Mutational refinement of a nanobody against a cupin domain protein

The target was an (S)-ureidoglycine aminohydrolase cupin domain-containing protein from Betaproteobacteria.

Target sequence: MNSTTQPSLPTLTDFLGRPAPSHDNPRPDRLVKGNPDRTTWTHYSATQGDFDCGIWACEPGAWRIAFPAGKEEFFHVISGRLRITSLAGEAREFGPGDACVIPAGFEGVFEVLEPVRKHFVVIDRNAS

Starting nanobody, numbered sequentially along the chain: EVQLLESGGGEVQPGGSLRLSCAASGFTVSDNPMSWYRQAPGKQREWVSTINIDGDTFYAESVKGRFTISRDNAKNTLYLQMSSLRAEDTAVYYCATPQVILVLGRWIILKDYWGQGTLVTVKP

Backbone model:
């Protein structure tokens, strides 16, 4: 070992804890049905702000989504059911154990059919 | 053919009131989310208010308590009642909708539609 102290190493983040939740609703000008409460438990955020992951929950409702360039999301459904319908009208449903990537530039309708919980990872290449 | 036609703009003194109308044809106002936006000269267009399919209403903080969105299903018309008007409310006001339909339980977006706008001027 060199005579100098090594810098501290990065550590793992697990999702066993319960970080303080944040609450919001879909943008009002994108609402289609209802005004569902959404809860986010962020377990990890990169210091640049371009990578966030955690657990998300949402009550039933529907709203338009439009992912900007540079933003993508991976999710894995823990419980409940949701549906995403593209502008072309193709609908995909996701229940427990299913996963999806919402790519940059995607537009459509996000609908929560049964109260949903999901793991999520969001990247934003245009953050900061 | 879908059309949105705004009317009711004009000049008004500070503290005054106006009622904007958005007559819709080619679709049913109560079956779609409907919004008002505004654009002041040199500024980006900003959201003002929305009424969703369920009839719930939402407002930007800058207009909350002064503006009321509503619709008249018999006339197929969206309204914006504006009161306590201020100089910063001067803008061209637009109504807009994504036309949505429900097909086999799925919400499908057909197209975004915008009116041509109506000018509201609040005099000093």
């Amino acid at each position: 070992m060199n005579s100098t102290t090594q810098p501290s190493l990065p550590t793992l983040t697990d999702f066993l804890g319960r970080p303080a939740p944040s609450h919001d609703n879909p943008r009002p000008d994108r609402l289609v049905k209802g005004n569902p409460d959404r809860t986010t438990w962020t377990h990890y955020s990169a210091t640049q702000g371009d990578f966030d992951c955690g657990i998300w929950a949402c009550e039933p409702g529907a709203w338009r989504i439009a992912f900007p360039a540079g933003k993508e999301e991976f999710f894995h459904v823990i419980s409940g059911r949701l549906r995403i319908t593209s502008l072309a009208g193709e609908a995909r449903e996701f229940g427990p154990g299913d996963a999806c990537v919402i790519p940059a530039g995607f537009e459509g309708v996000f609908e929560v059919l049964e109260p949903v919980r999901k793991h999520f990872v969001v990247i934003d290449r245009n953050a900061s | 053919e879908v059309q949105l036609l705004e009317s009711g703009g004009g000049e008004v003194q500070p503290g005054g009131s106006l009622r904007l109308s958005c007559a819709a044809s080619g679709f049913t106002v109560s079956d779609n989310p409907m919004s008002w936006y505004r654009q002041a000269p040199g500024k980006q267009r900003e959201w003002v208010s929305t009424i969703n399919i369920d009839g719930d209403t939402f407002y930007a903080e800058s207009v909350k308590g002064r503006f009321t969105i509503s619709r008249d299903n018999a006339k197929n018309t969206l309204y914006l009642q504006m009161s306590s008007l201020r100089a910063e409310d001067t803008a061209v006001y637009y109504c807009a909708t994504p036309q949505v339909i429900l097909v086999l339980g799925r919400w499908i977006i057909l197209k975004d539609y915008w009116g041509q706008g109506t000018l509201v001027t609040v005099k000093p």

All structures and binding effects were computed rather than measured, and may be mistaken.

The first trial combined S35K and D112G in the nanobody. S35 had grazed target D29, and D112 had formed a salt bridge with target R64. Predicted binding was much weaker than for the starting design. The complex could not be modelled reliably, so either the missing salt bridge or crowding by lysine may have been responsible.

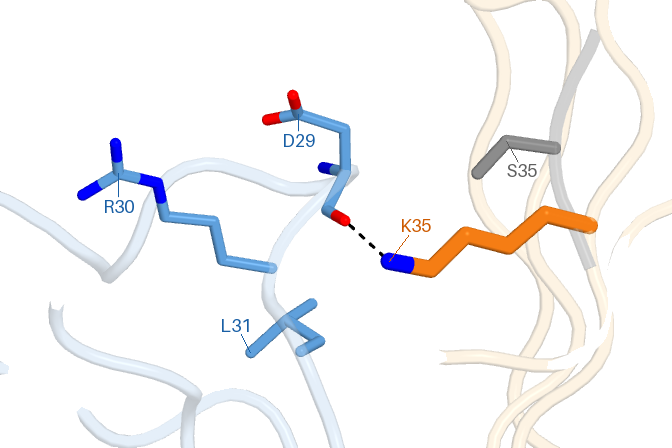
S35K near target D29, R30 and L31, with the old side chain gray, the new one orange and target residues blue. These views use one predicted model apiece and draw its polar contacts as dashes; the text follows the consensus of the predictions, so the two can differ.

The second trial, N52E, replaced a CDR2 asparagine that hydrogen-bonded to the backbone of target G34. The mutation was predicted to diminish binding. No dependable structure emerged, but glutamate's side chain lacks a hydrogen-bond donor, which this backbone may require.

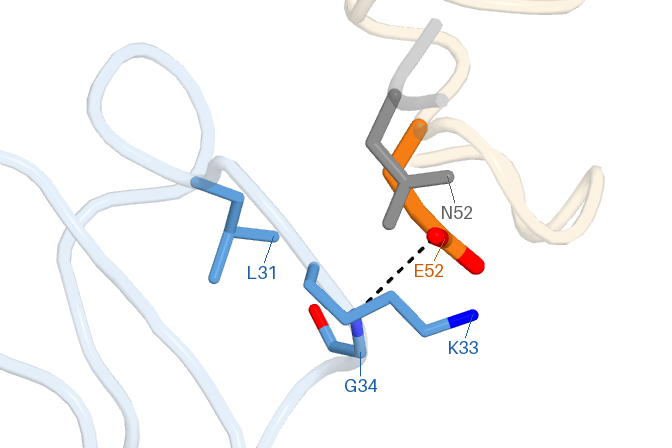
N52E beside target L31, K33 and G34.

Next came T50S in CDR2 and W107Y in CDR3. T50 had rested against target P28, and W107 against target V32 and V109. Predicted binding was improved, and both mutations were carried forward. S50 only brushed the target, while Y107 kept the tryptophan's partners and added target K33, A62 and E111. Binder I53 gained a backbone-to-backbone hydrogen bond with target V32, although binder D54 lost its packing against target K33. The smaller side chains may together have allowed a closer fit.

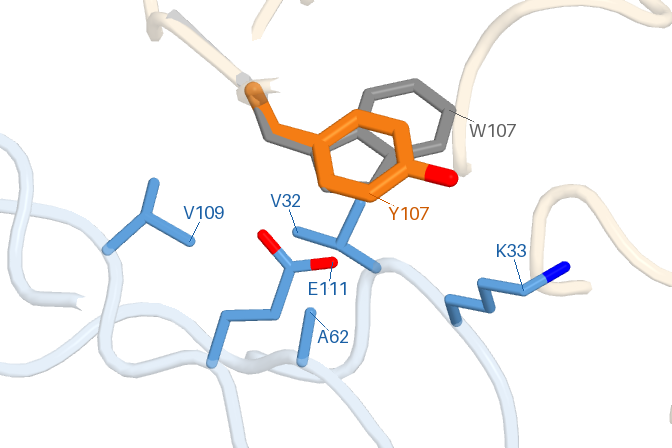
W107Y among target V32, K33, A62, V109 and E111.

The fourth trial paired L104G and I108V in CDR3. L104 had no lasting target contact, and I108 lay against target G89. This variant was expected to be a stronger binder and became the best design so far. G104 made no lasting contact either, and V108 still met G89, so the contacts did not explain the gain.

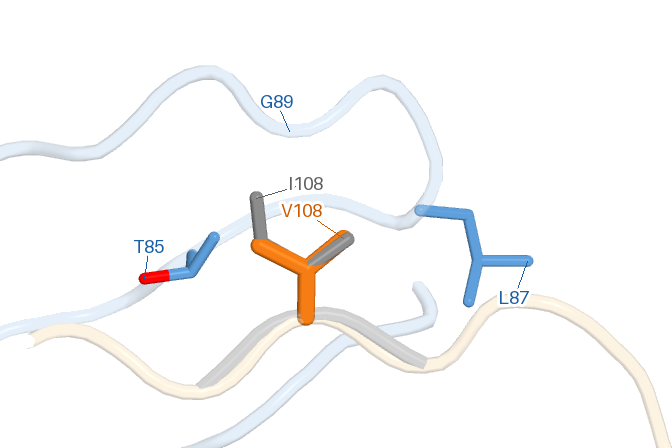
I108V near target T85, L87 and G89.

F58N replaced a CDR2 ring that sat against target P28, L31 and N35. Predicted binding was greatly reduced. Asparagine kept P28 and hydrogen-bonded to N35 but lost L31, which binder N52 now touched. A polar bond was apparently a poor substitute for a broad nonpolar surface.

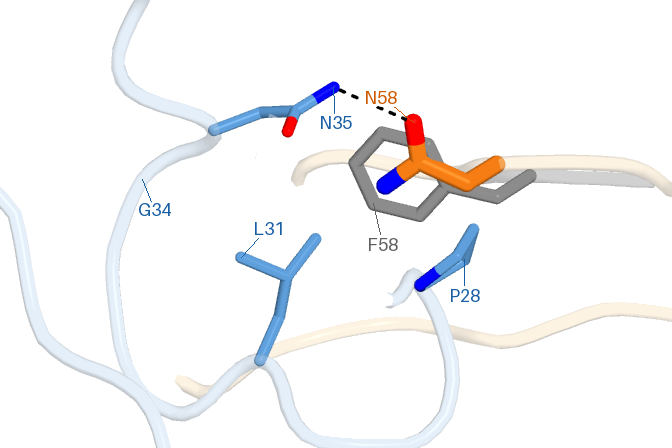
F58N beside target P28, L31 and N35.

The sixth trial changed the same ring with F58I and added V100Y in CDR3, where valine had skimmed target V32. The pair was predicted to diminish binding sharply. No reliable placement was found, leaving open whether isoleucine fitted poorly, tyrosine was too bulky, or both.

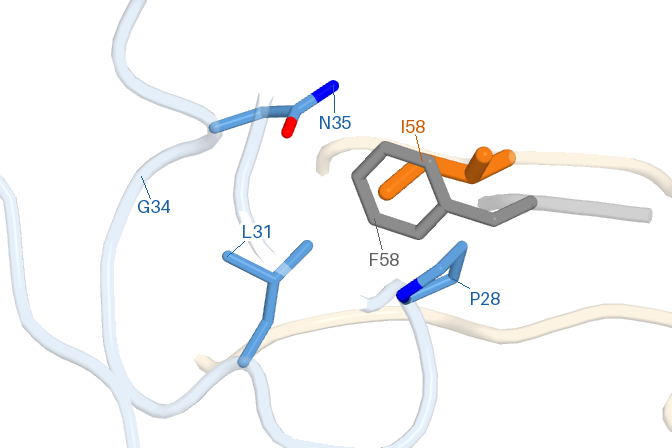
F58I beside target P28, L31 and N35.

F58D was then combined with P98S, which replaced a CDR3 proline in faint contact with target R64. Predicted binding was much weaker. S98 hydrogen-bonded to R64, but D58 retained only target P28, and target V32 lost both its contact with binder P33 and its backbone bond to binder I53. These losses probably outweighed the new bond.

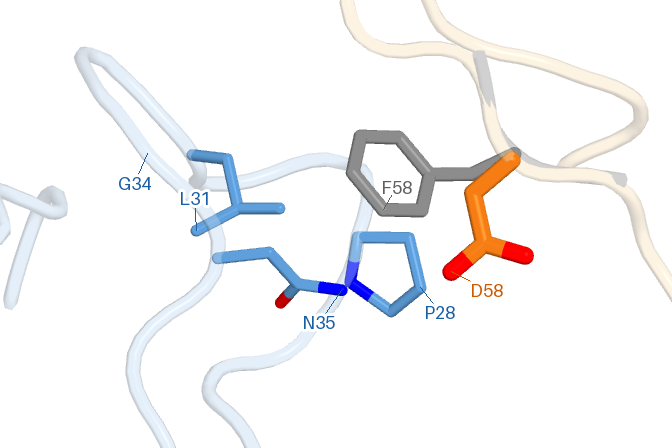
F58D near target P28, L31 and N35.

The eighth trial, N52I, returned to the asparagine bonded to target G34. This variant was expected to be a weaker binder than the best design so far. Isoleucine lay against target L31, K33 and G34 without the hydrogen bond, and binder P33 lost contact with target V32. As with glutamate, the missing donor was a plausible cause.

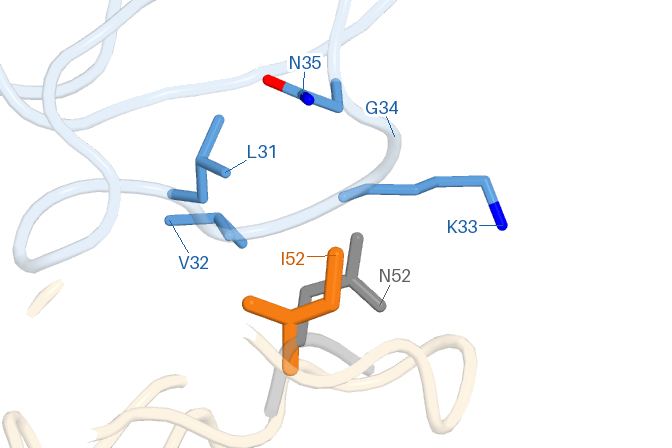
N52I alongside target L31, K33 and G34.

S35D changed only the CDR1 serine at the edge of target D29. Predicted binding was reduced. Aspartate pressed against D29, binder S50 settled onto target P28, and binder P33 lost target V32. Limited room would fit both this result and the earlier lysine variant, with repulsion between the acids perhaps adding a penalty here.

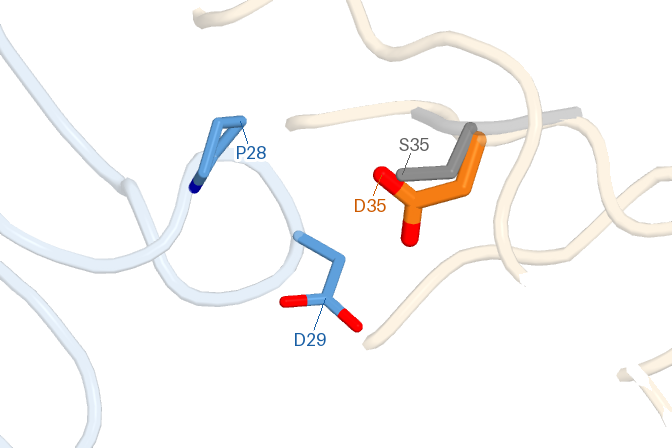
S35D next to target P28 and D29.

The tenth trial restored two starting residues through S50T and V108I. S50 had lightly touched target P28 and D29, and V108 had contacted target G89. Predicted binding was far weaker. T50 leaned on P28 and I108 stayed on G89, while binder P33 lost target V32. The added methyl groups may have shifted the fit, though their effects could not be separated.

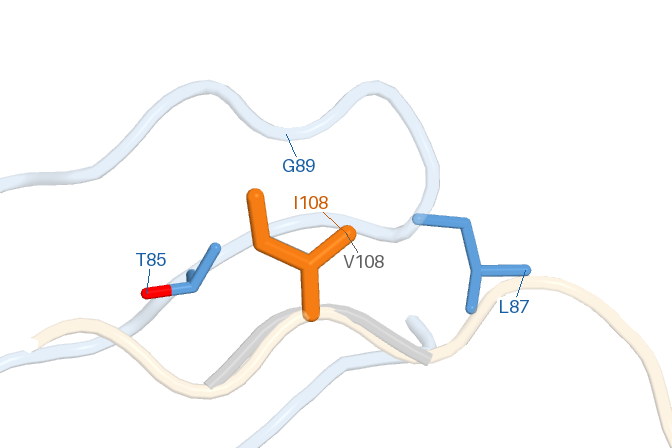
V108I near target T85, L87 and G89.

P33I and S35N were tested together in CDR1, where proline had rested on target V32 and serine had grazed target D29. They were predicted to diminish binding greatly. I33 met target L31 instead, binder N35 pressed on D29, and the backbone bond from binder I53 to V32 disappeared. Larger residues may have displaced the nanobody from this target loop.

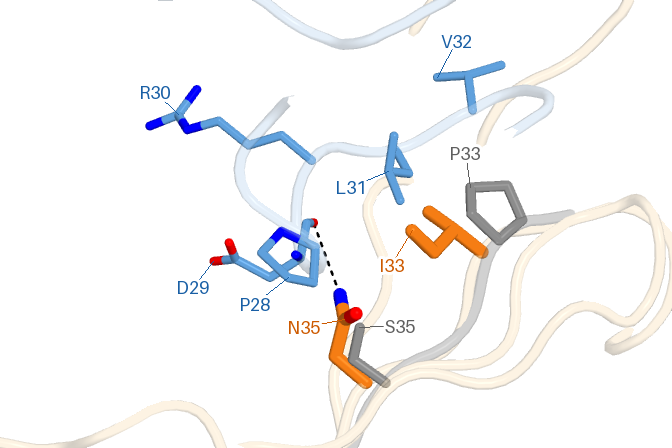
P33I and S35N facing target D29, L31 and V32.

The twelfth trial, S50T with Y107W, reversed the third. S50 had lain just within reach of target P28 and D29, while Y107 had contacted target V32, K33, A62 and E111. The result was expected to be a much weaker binder. T50 sat against P28, and W107 kept V32 and K33 but exchanged A62 and E111 for target V109. V32 also lost its contact with binder P33 and its backbone bond to binder I53. This supported the serine and tyrosine pair without isolating either.

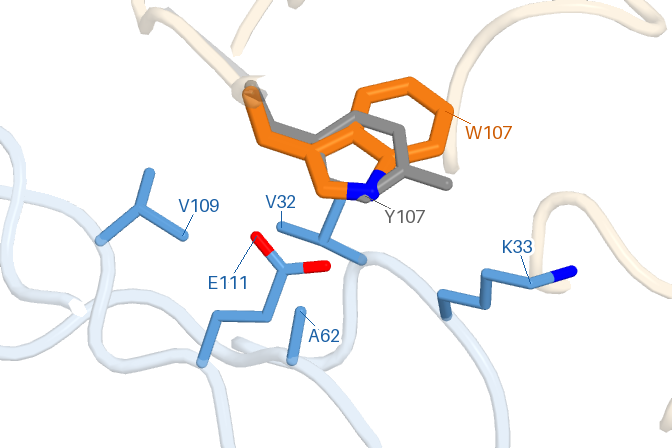
Y107W among target V32, K33, A62, V109 and E111.

P33G and S50G removed the proline ring on target V32 and the serine side chain near target P28 and D29. Predicted binding was greatly reduced. There was no trustworthy model of the complex, but the glycines may have cost contact surface and loosened both binder loops.

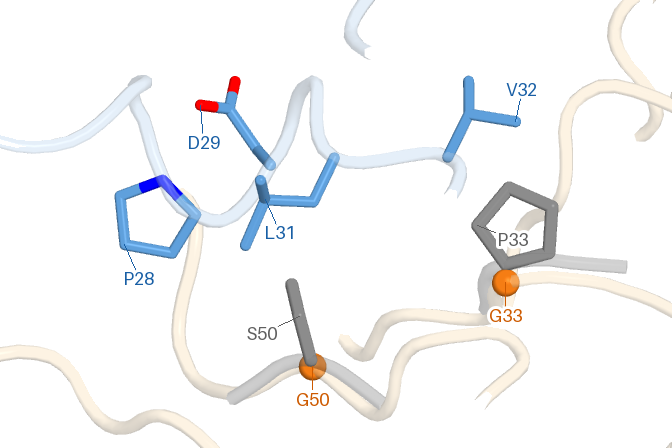
P33G and S50G near target P28, D29 and V32.

The fourteenth trial, P98F, replaced the proline that scarcely reached target R64. It was predicted to boost binding greatly and was carried forward. Phenylalanine contacted target R30, V32 and R64, although binder P33 lost V32. The ring probably filled space between the valine and the arginines, whose long chains and flat charged groups suit aromatic partners. Serine had offered no such surface.

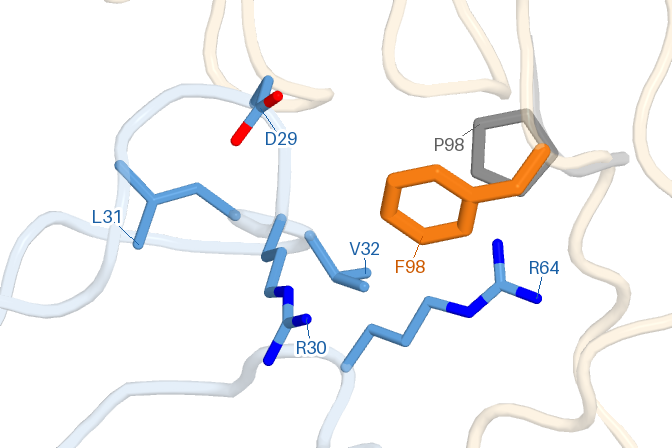
P98F among target R30, V32 and R64.

F58D was then tried alone on this new background, again replacing the ring against target P28, L31 and N35. Predicted binding was much weaker. Aspartate kept only P28, which binder S50 now also leaned on, and binder I53 lost its backbone bond to target V32. As with the other substitutions here, loss of the aromatic surface was a likely cause.

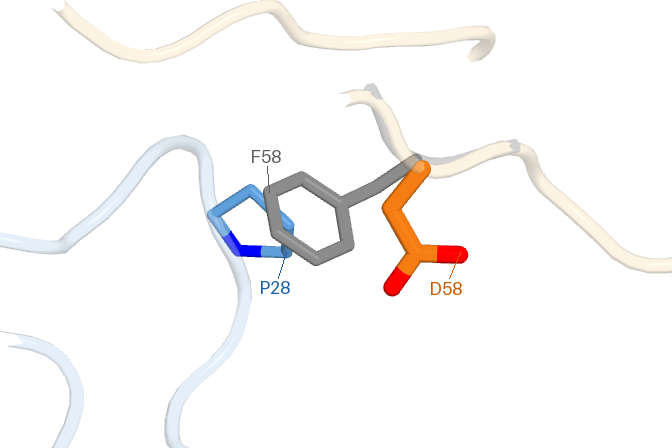
F58D beside target P28, with the old binder laid onto the new pose.

The best design overall carried T50S, P98F, L104G, W107Y and I108V. Its interface was modelled with confidence, and it was expected to be a much stronger binder than the starting nanobody.

Final sequence: EVQLLESGGGEVQPGGSLRLSCAASGFTVSDNPMSWYRQAPGKQREWVSSINIDGDTFYAESVKGRFTISRDNAKNTLYLQMSSLRAEDTAVYYCATFQVILVGGRYVILKDYWGQGTLVTVKP

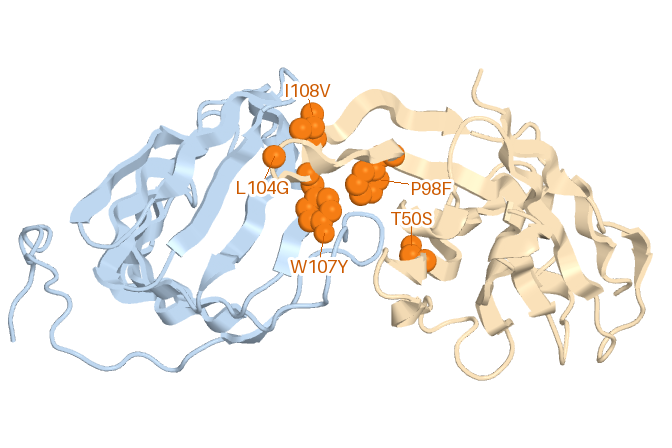
The whole final complex, with the target pale blue, the binder pale orange and side chains that differ from the start as orange spheres.

The predictions favored aromatic binder residues around the target loop from P28 to N35: F58 against P28, L31 and N35, F98 against R30, V32 and nearby R64, and Y107, paired with a small S50, linking V32 and K33 to the target's strands. They also favored asparagine at binder position 52 for bonding to the backbone of target G34. Other binder contacts persisted without being tested individually: framework Y37 and W47 met target D29, I53 bonded to the backbone of target V32, I109 lay on target L87 and V109, and D54 and D112 formed salt bridges with target K33 and R64, respectively. The changes to avoid in the binder, by these predictions, were removing the ring at 58, replacing the amide at 52 and enlarging S35. Replacing P33 or S50 also appeared unfavorable, although that evidence came only from paired mutations.